# Fitting a nanobody to a DUF4936 family protein

A leucine sits on the last turn of a helix, between an arginine and a glycine, in a DUF4936 family protein from Oxalobacteraceae. That protein is our target, and the binder is a 119-residue nanobody.

Target: MDLYIYYRVGTAQAISLFGKIKGVQAMLQARLGIAGALKRRPGEQDGLQTWMEIYPDIPPAQADAFSRTLAQALADCGAADLISGERHVEQFEDVAPCA

Starting nanobody: QVQLQESGGGLVQAGGSLRLSCAASGITLKIPTIAWYRQTPGKQRERIAIIYLNGRIKYVDSVKGRFTISRDDAKNTMYLQMNSLIPEDTAVYYCNLVSVDSHGIEDFWGRGTQVTVSS

Modelled complex:
Amino acid sequence: MDLYIYYRVGTAQAISLFGKIKGVQAMLQARLGIAGALKRRPGEQDGLQTWMEIYPDIPPAQADAFSRTLAQALADCGAADLISGERHVEQFEDVAPCA
Amino acid sequence: QVQLQESGGGLVQAGGSLRLSCAASGITLKIPTIAWYRQTPGKQRERIAIIYLNGRIKYVDSVKGRFTISRDDAKNTMYLQMNSLIPEDTAVYYCNLVSVDSHGIEDFWGRGTQVTVSS
């Protein structure tokens, strides 16, 4: 199961937020083997960028716990304070016609 | 309370085999990341085998092809099968469990079991 997490960030906070997100993603890969990605929508609107974090291959039984752990790790390093507005979390799985 | 207990260590001649066991209580092994570490005197602990959260397995080069990590979820026990042992494998071996919960990522460690490989 894959997690897609998106939010907005002011361009002035982007460099600091990037470093914090990448630090948490590196820790998650080293300790849990989850290879996170970070993408953004091209450009900006009203001084805000839209970023997407992607975490693939999470066991479904762990999806809620992983999402809460990730949010807490971002809060602990101060990344949550750099985000503008709400952090949105969506869960997706492979489309399997025979499943 | 989470507790990990290693067993199966001891003295073995070079070329021999051992199977280490690590029994867990207070937590199920089905979900967490599990690993084996070893430590020789004067050195830091080295992670030698891991089963990640997504089931992927990784070994350090020095044990690849000789050691096999596994788990038995029904017995709540993880294993390290150690074949073709060499004197350089002499160390204290620790099992490690990494749990993910609402309070973050938490490590749990066993007490360690001595493995001694004689030439």
């Amino acid at each position: 199961m894959d997690l897609y997490i998106y939010y907005r960030v002011g361009t002035a906070q982007a460099i600091s937020l990037f470093g914090k997100i990448k630090g948490v993603q590196a820790m998650l890969q080293a300790r849990l083997g989850i290879a996170g990605a970070l993408k953004r929508r091209p450009g900006e609107q009203d001084g805000l960028q839209t970023w997407m974090e992607i975490y693939p291959d999470i066991p479904p039984a762990q999806a809620d716990a992983f999402s809460r752990t990730l949010a807490q790790a971002l809060a602990d390093c101060g990344a949550a304070d750099l985000i503008s507005g709400e952090r949105h979390v969506e869960q997706f799985e492979d489309v399997a016609p025979c499943a | 309370q989470v507790q990990l207990q290693e067993s199966g260590g001891g003295l073995v001649q070079a070329g021999g085999s051992l199977r280490l066991s690590c029994a867990a209580s207070g937590i199920t092994l089905k979900i967490p990341t599990i690993a084996w570490y070893r430590q020789t005197p004067g050195k830091q602990r080295e992670r030698i085998a891991i089963i990640y959260l997504n089931g992927r397995i990784k070994y350090v080069d020095s044990v690849k092809g000789r050691f096999t990590i596994s788990r038995d979820d029904a017995k709540n026990t993880m294993y390290l099968q150690m074949n073709s042992l060499i004197p350089e494998d002499t160390a204290v071996y620790y099992c490690n469990l990494v749990s993910v919960d609402s309070h973050g990522i938490e490590d749990f460690w066993g007490r360690g079991t001595q493995v001694t490989v004689s030439s």

All structures and effects on binding here come from computation, with nothing measured in the lab. Each mutant is built from and compared with the reference, the best design so far. Numbering runs sequentially along each chain rather than by an antibody scheme.

1. T33W/D107Q enlarges a CDR1 side chain and removes a CDR3 charge. The starting nanobody cannot be placed reliably on the target, so neither old residue has known partners. The mutant underperforms in silico, and its placement is also uncertain.

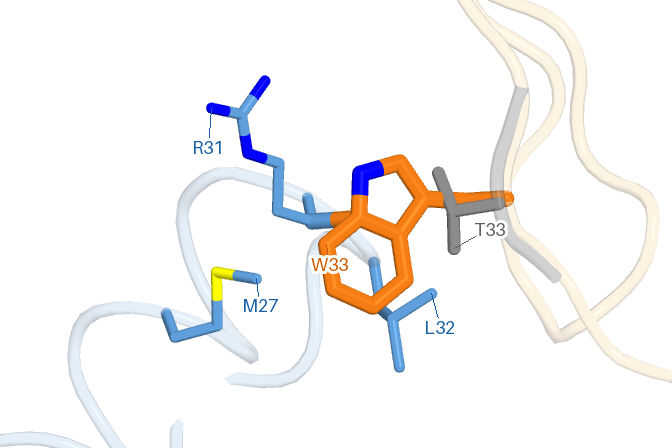
T33W near target Met27, Arg31 and Leu32, with the old binder overlaid on the new pose (old side chain gray, new one orange, target residues blue). These views use one predicted model apiece and draw its polar contacts as dashes; a bond that most other predictions lack is treated as absent in the text.

2. I31L/N54T alters CDR1 and CDR2 at positions with no established contacts. It underperforms the reference in silico, with no trustworthy pose to explain why.

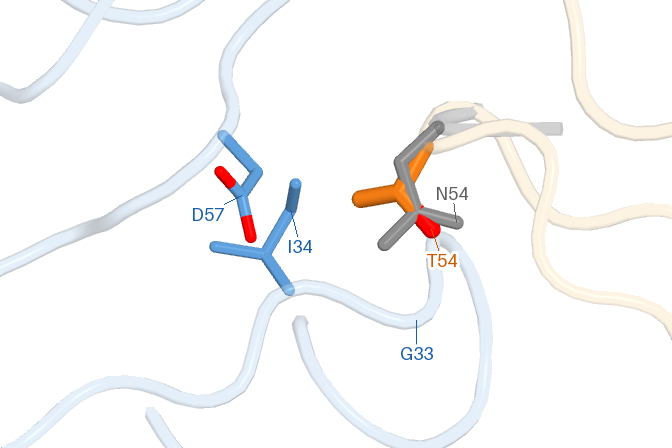
N54T beside target Gly33, Ile34 and Asp57.

3. Y52N/D101Y/D107Y takes a ring out of CDR2 and replaces two CDR3 acids with tyrosines, again with the old contacts unknown. The combination underperforms in silico. Docking remains ambiguous, and no single change can be blamed.

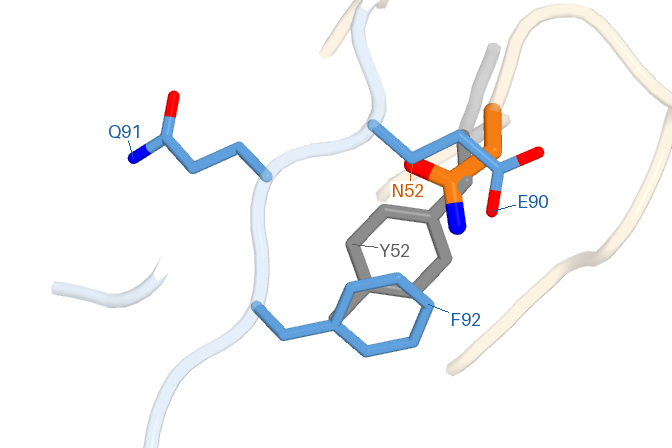
Y52N near target Glu90, Gln91 and Phe92, with the old binder overlaid on the new pose.

4. L53N swaps a CDR2 leucine, its partners undetermined, for a polar residue of similar size. In silico, it underperforms. The position may prefer a hydrophobic side chain, though no dependable structure confirms this.

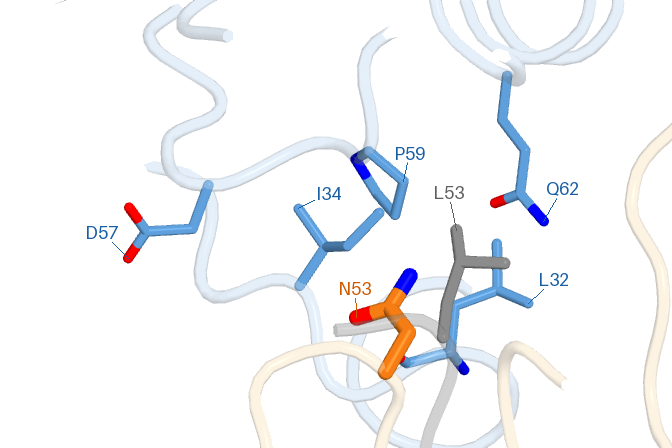
L53N with target Leu32, Ile34, Asp57, Pro59 and Gln62.

5. Y52M/L53A/I105F trims two CDR2 side chains and puts a ring into CDR3, all at positions without assigned contacts. This mutant underperforms in silico and finds no convincing pose.

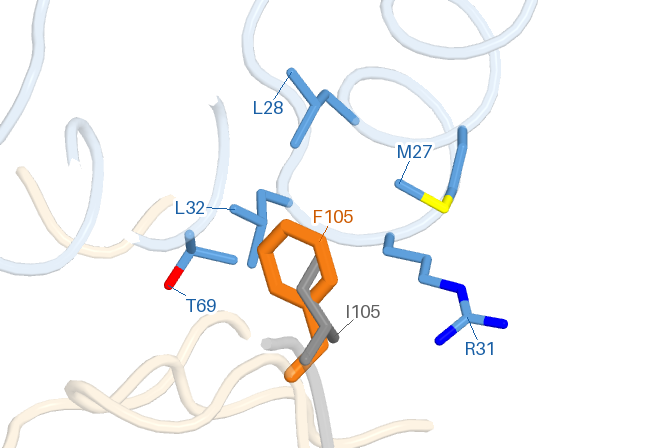
I105F near target Met27, Leu28, Arg31, Leu32 and Thr69.

6. P32F replaces a rigid CDR1 proline, whose neighbors on the target are unknown, with an aromatic residue. The computed result is about level with the reference. Placement is still unresolved, and the proline stays.

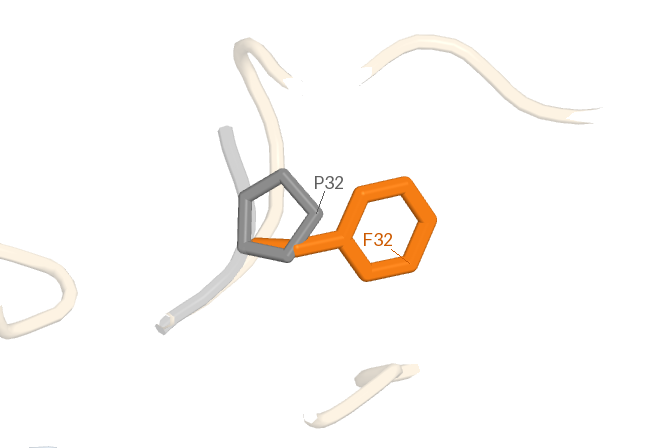
P32F, with no target residue close enough to draw.

7. L53V shortens the CDR2 leucine, still without known contacts, while keeping it hydrophobic. Valine underperforms in silico, and the pose stays uncertain. Together with the asparagine result, this suggests that leucine's shape matters along with its greasiness.

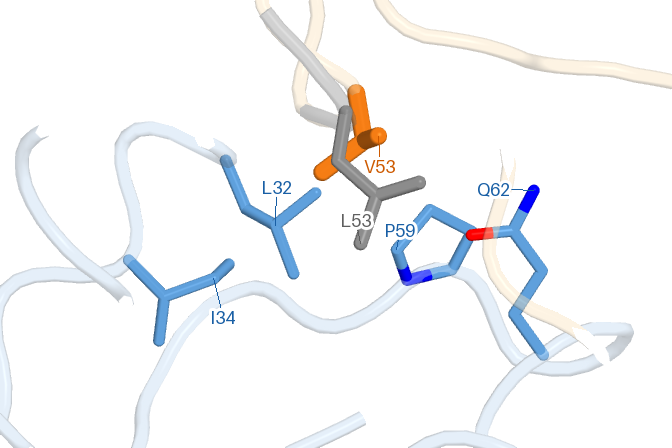
L53V near target Leu32, Ile34, Pro59 and Gln62.

8. T33V/I105L replaces a hydroxyl with a methyl in CDR1 and moves a side-chain branch in CDR3. Neither old residue has defined partners. The pair outperforms the reference in silico and takes its place. A credible pose emerges, with binder Val33 against target Leu32, and binder Leu105 against Met27, Arg31, Leu32 and Thr69. Hydrophobic packing around the target's leucine plausibly anchors the complex, though the two changes are not separated here.

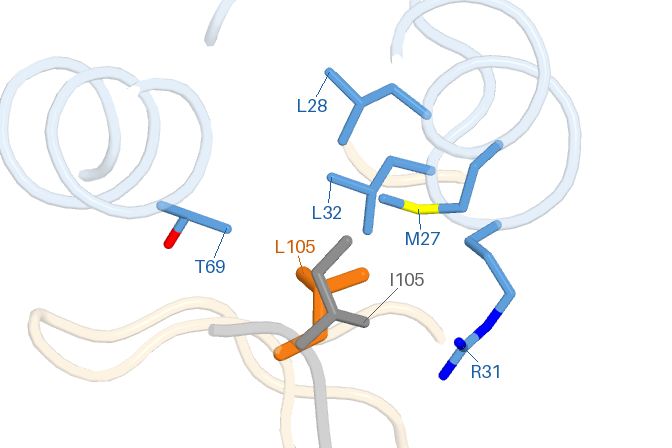
I105L among target Met27, Leu28, Arg31, Leu32 and Thr69.

9. Next is I31L/L53F/G104Q. Binder Ile31 grazes target Gln62, and Gly104 grazes Thr69. Binder Leu53 shares a backbone hydrogen bond with target Leu32 and rests against Leu32, Ile34 and Pro59. The mutant underperforms in silico. Leu31 packs against Gln62 and Phe53 adds Gln62 and Phe66, while Gln104 has no lasting partner. Meanwhile binder Arg56 loses its salt bridge to target Asp57, and binder Val100 leaves Phe66. Those losses may outweigh the gains.

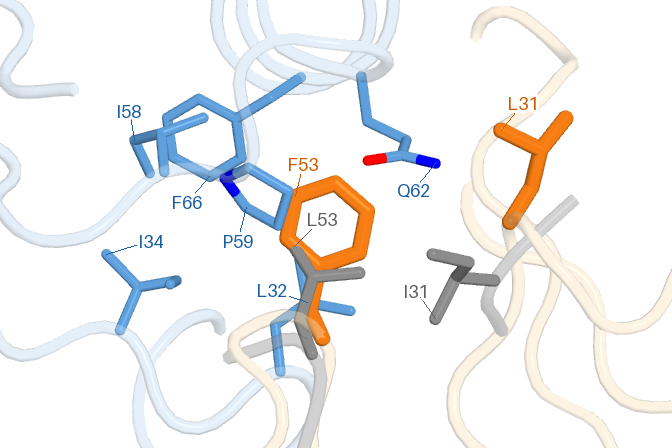
L53F and I31L with target Leu32, Ile34, Pro59, Gln62 and Phe66.

10. I31L/Y52K/L53M revisits binder Ile31 and Leu53, with the contacts just described, and replaces Tyr52, which lies against target Leu32 and Gly33. It underperforms in silico. Met53 extends to Gln62 and Phe66, but Leu31 disengages, Lys52 keeps only Gly33, and binder Val100 again loses Phe66. Thinner coverage of target Leu32 is one possible cost.

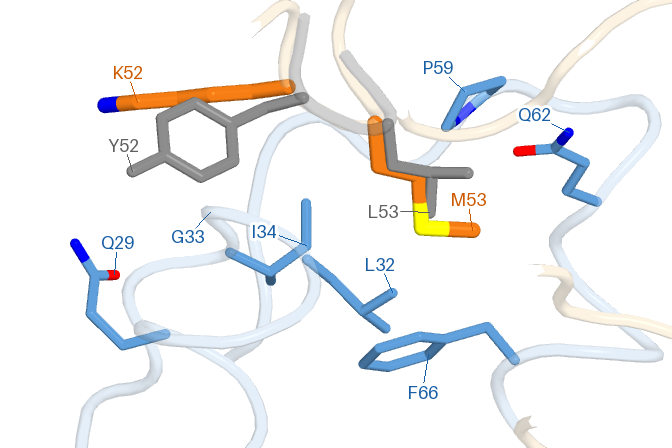
L53M and Y52K with target Leu32, Gly33, Ile34, Pro59, Gln62 and Phe66.

11. V100E puts an acid in place of a CDR3 valine that packs against target Leu32 and Phe66. It outperforms in silico and becomes the reference. Glu100 meets target Ala65 and forms a salt bridge with Arg68, the likely source of the gain. Binder Ile31 also picks up Leu32 and Ala65. There are apparent costs: binder Arg56 loses Asp57, Leu105 loses Met27, and Lys30 now sits near the similarly charged target Arg68.

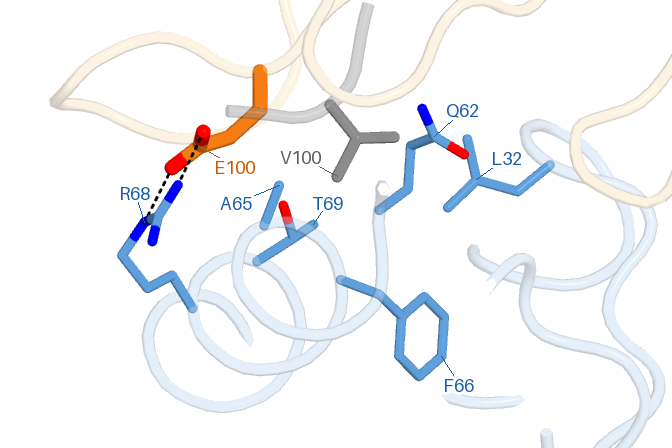
V100E with target Leu32, Ala65, Phe66, Arg68 and Thr69.

12. K30N/P32F/E106R replaces that lysine near target Arg68, the proline resting on Gln62, and a glutamate that only brushes Arg31. The trio outperforms the reference in silico, and all three changes carry forward. Asn30 lies against Gln62 and Ala65, Phe32 spans target Leu32, Gln62, Ala65 and Thr69, and Arg106 makes no persistent contact. Binder Leu53 gains Phe66 and Asn54 hydrogen-bonds to the Gly33 backbone, while Ile31 gives up Leu32 and Ala65. Relieved repulsion and broader packing could both contribute. P32F alone made little difference earlier, so any benefit from it may depend on the other changes.

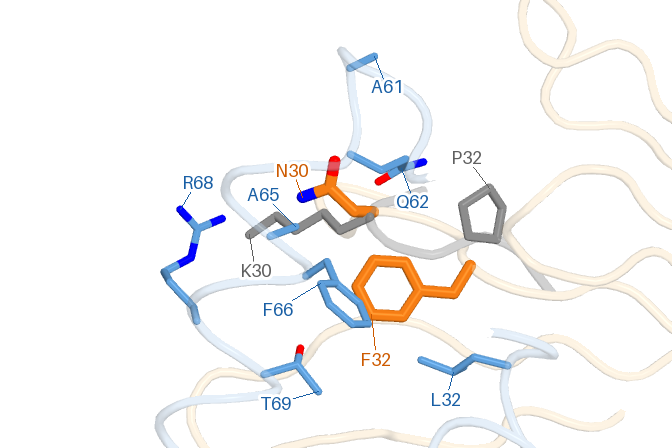
P32F and K30N with target Leu32, Gln62, Ala65, Arg68 and Thr69.

13. V33T restores the original threonine where binder Val33 touches target Leu32. The computed outcome is essentially a tie, and valine stays. The similarly shaped threonine keeps that contact. This hints that I105L mattered more in mutant 8, although the background has since changed.

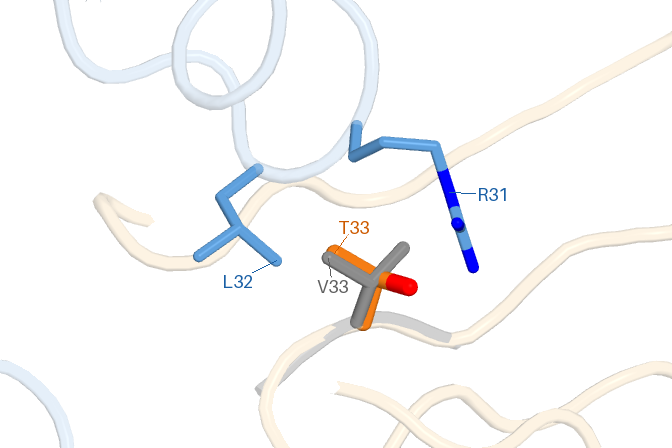
V33T beside target Arg31 and Leu32.

14. N30L/Y52Q changes binder Asn30, which contacts target Gln62 and Ala65, and Tyr52, which covers Leu32 and Gly33. In silico, the pair underperforms. Leu30 keeps only Gln62, and Gln52 only Gly33. Binder Arg47 gains a hydrogen bond to the target's Ala30 backbone, but Asn54 loses its bond to Gly33. As with lysine at position 52, losing the ring's contact with Leu32 may be part of the problem.

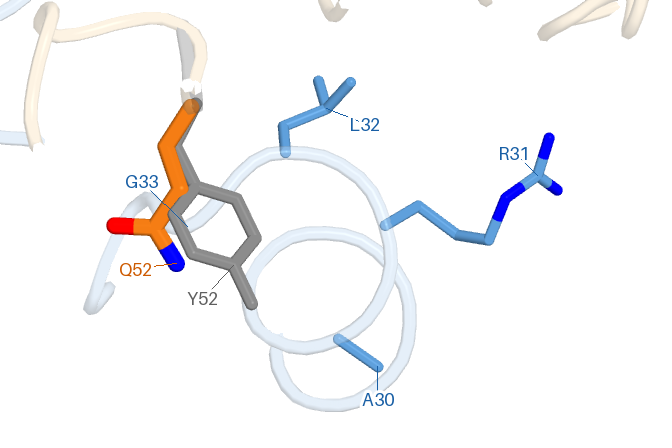
Y52Q with target Ala30, Arg31, Leu32 and Gly33.

15. G104S adds a small side chain to a CDR3 glycine that skims target Thr69 and Gln72. It roughly matches the reference in silico and is not kept. Ser104 grazes Gln72, binder His103 gains Arg68 and Gln72, and Leu105 regains Met27. These extra contacts bring no clear predicted benefit.

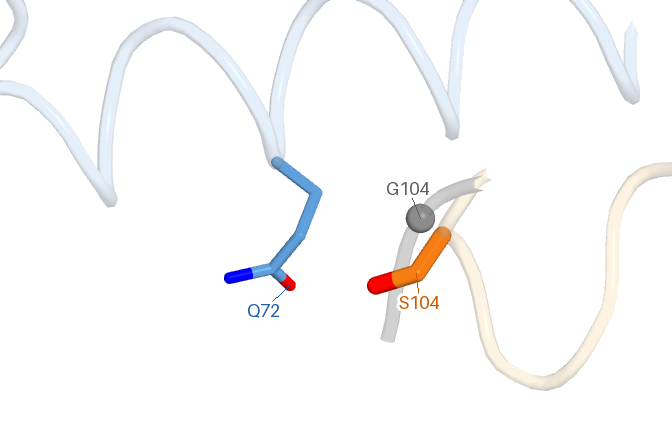
G104S next to target Gln72.

16. I31L/F32G/L53V changes binder Ile31, whose backbone hydrogen-bonds to target Gln62, along with Phe32 and Leu53, which both press on target Leu32 and the helix carrying Gln62. The mutant underperforms by a wide margin in silico. Gly32 has no steady partner, Leu31 only skims Gln62, and Val53 keeps Leu32 and Ile34 but loses the backbone bond. Binder Asn30 and Asn54 also shed contacts. New hydrogen bonds from Glu100 to the Phe66 backbone and Thr69 apparently cannot offset so much lost packing.

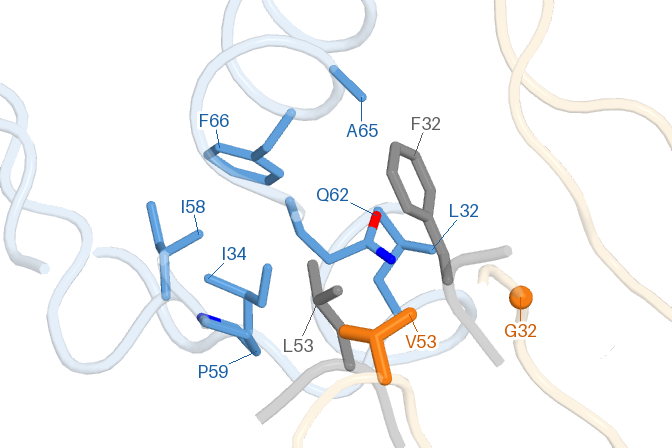
L53V and F32G with target Leu32, Ile34, Pro59, Gln62, Ala65 and Phe66.

17. G104K/L105E places charges at the glycine near target Thr69 and Gln72 and at the leucine packed against Arg31, Leu32 and Thr69. It underperforms severely in silico, and the pose is no longer reliable. Forcing a carboxylate against target Leu32 is a plausible cause, though the lysine may share the blame.

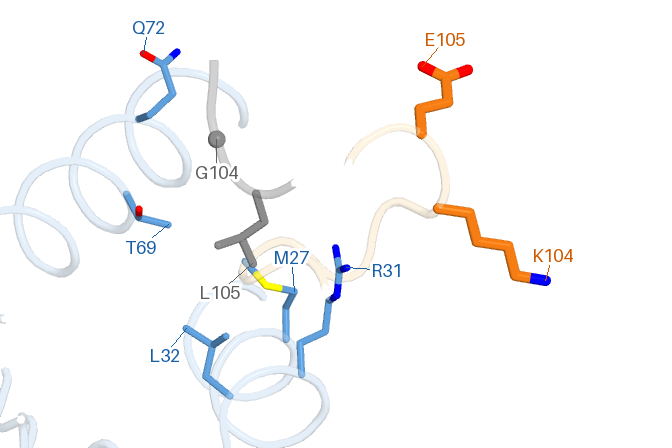
L105E and G104K overlaid on the earlier design's pose, near target Met27, Arg31, Leu32, Thr69 and Gln72.

The best design overall is mutant 12, carrying K30N/P32F/T33V/V100E/I105L/E106R. It far outperforms the starting nanobody in silico and has a confidently predicted interface.

Final nanobody: QVQLQESGGGLVQAGGSLRLSCAASGITLNIFVIAWYRQTPGKQRERIAIIYLNGRIKYVDSVKGRFTISRDDAKNTMYLQMNSLIPEDTAVYYCNLVSEDSHGLRDFWGRGTQVTVSS

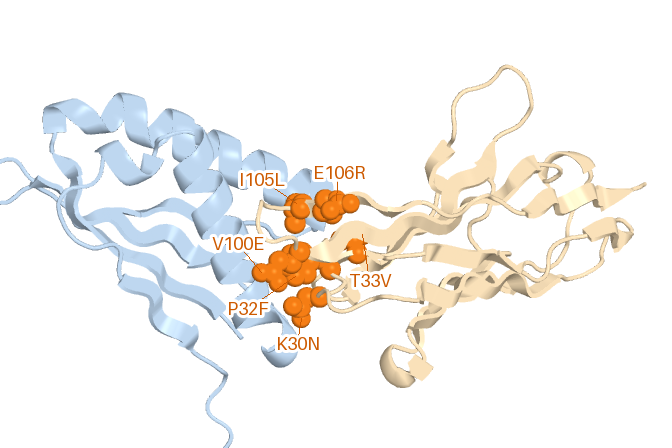
The final complex, with the target pale blue, the binder pale orange and the side chains that differ from the start as orange spheres.

The predictions favor surrounding target Leu32 from all three binder loops: aromatics at positions 32 and 52, leucines at 53 and 105, and either valine or threonine at 33. Hydrogen bonds tie binder Leu53 and Asn54 to the target backbone at Leu32 and Gly33, and the binder's Ile31 backbone to Gln62. At the rim, the models favor acids, with binder Glu100 pairing with target Arg68 and Asp107 with Arg31, plus a neutral asparagine at position 30.

The same predictions argue against shrinking binder positions 32, 52 or 53, adding charges at 104 and 105 together, or leaving a positive side chain near target Arg68. Several of these lessons rest on combined changes, so they are firmer as a pattern than for any one residue.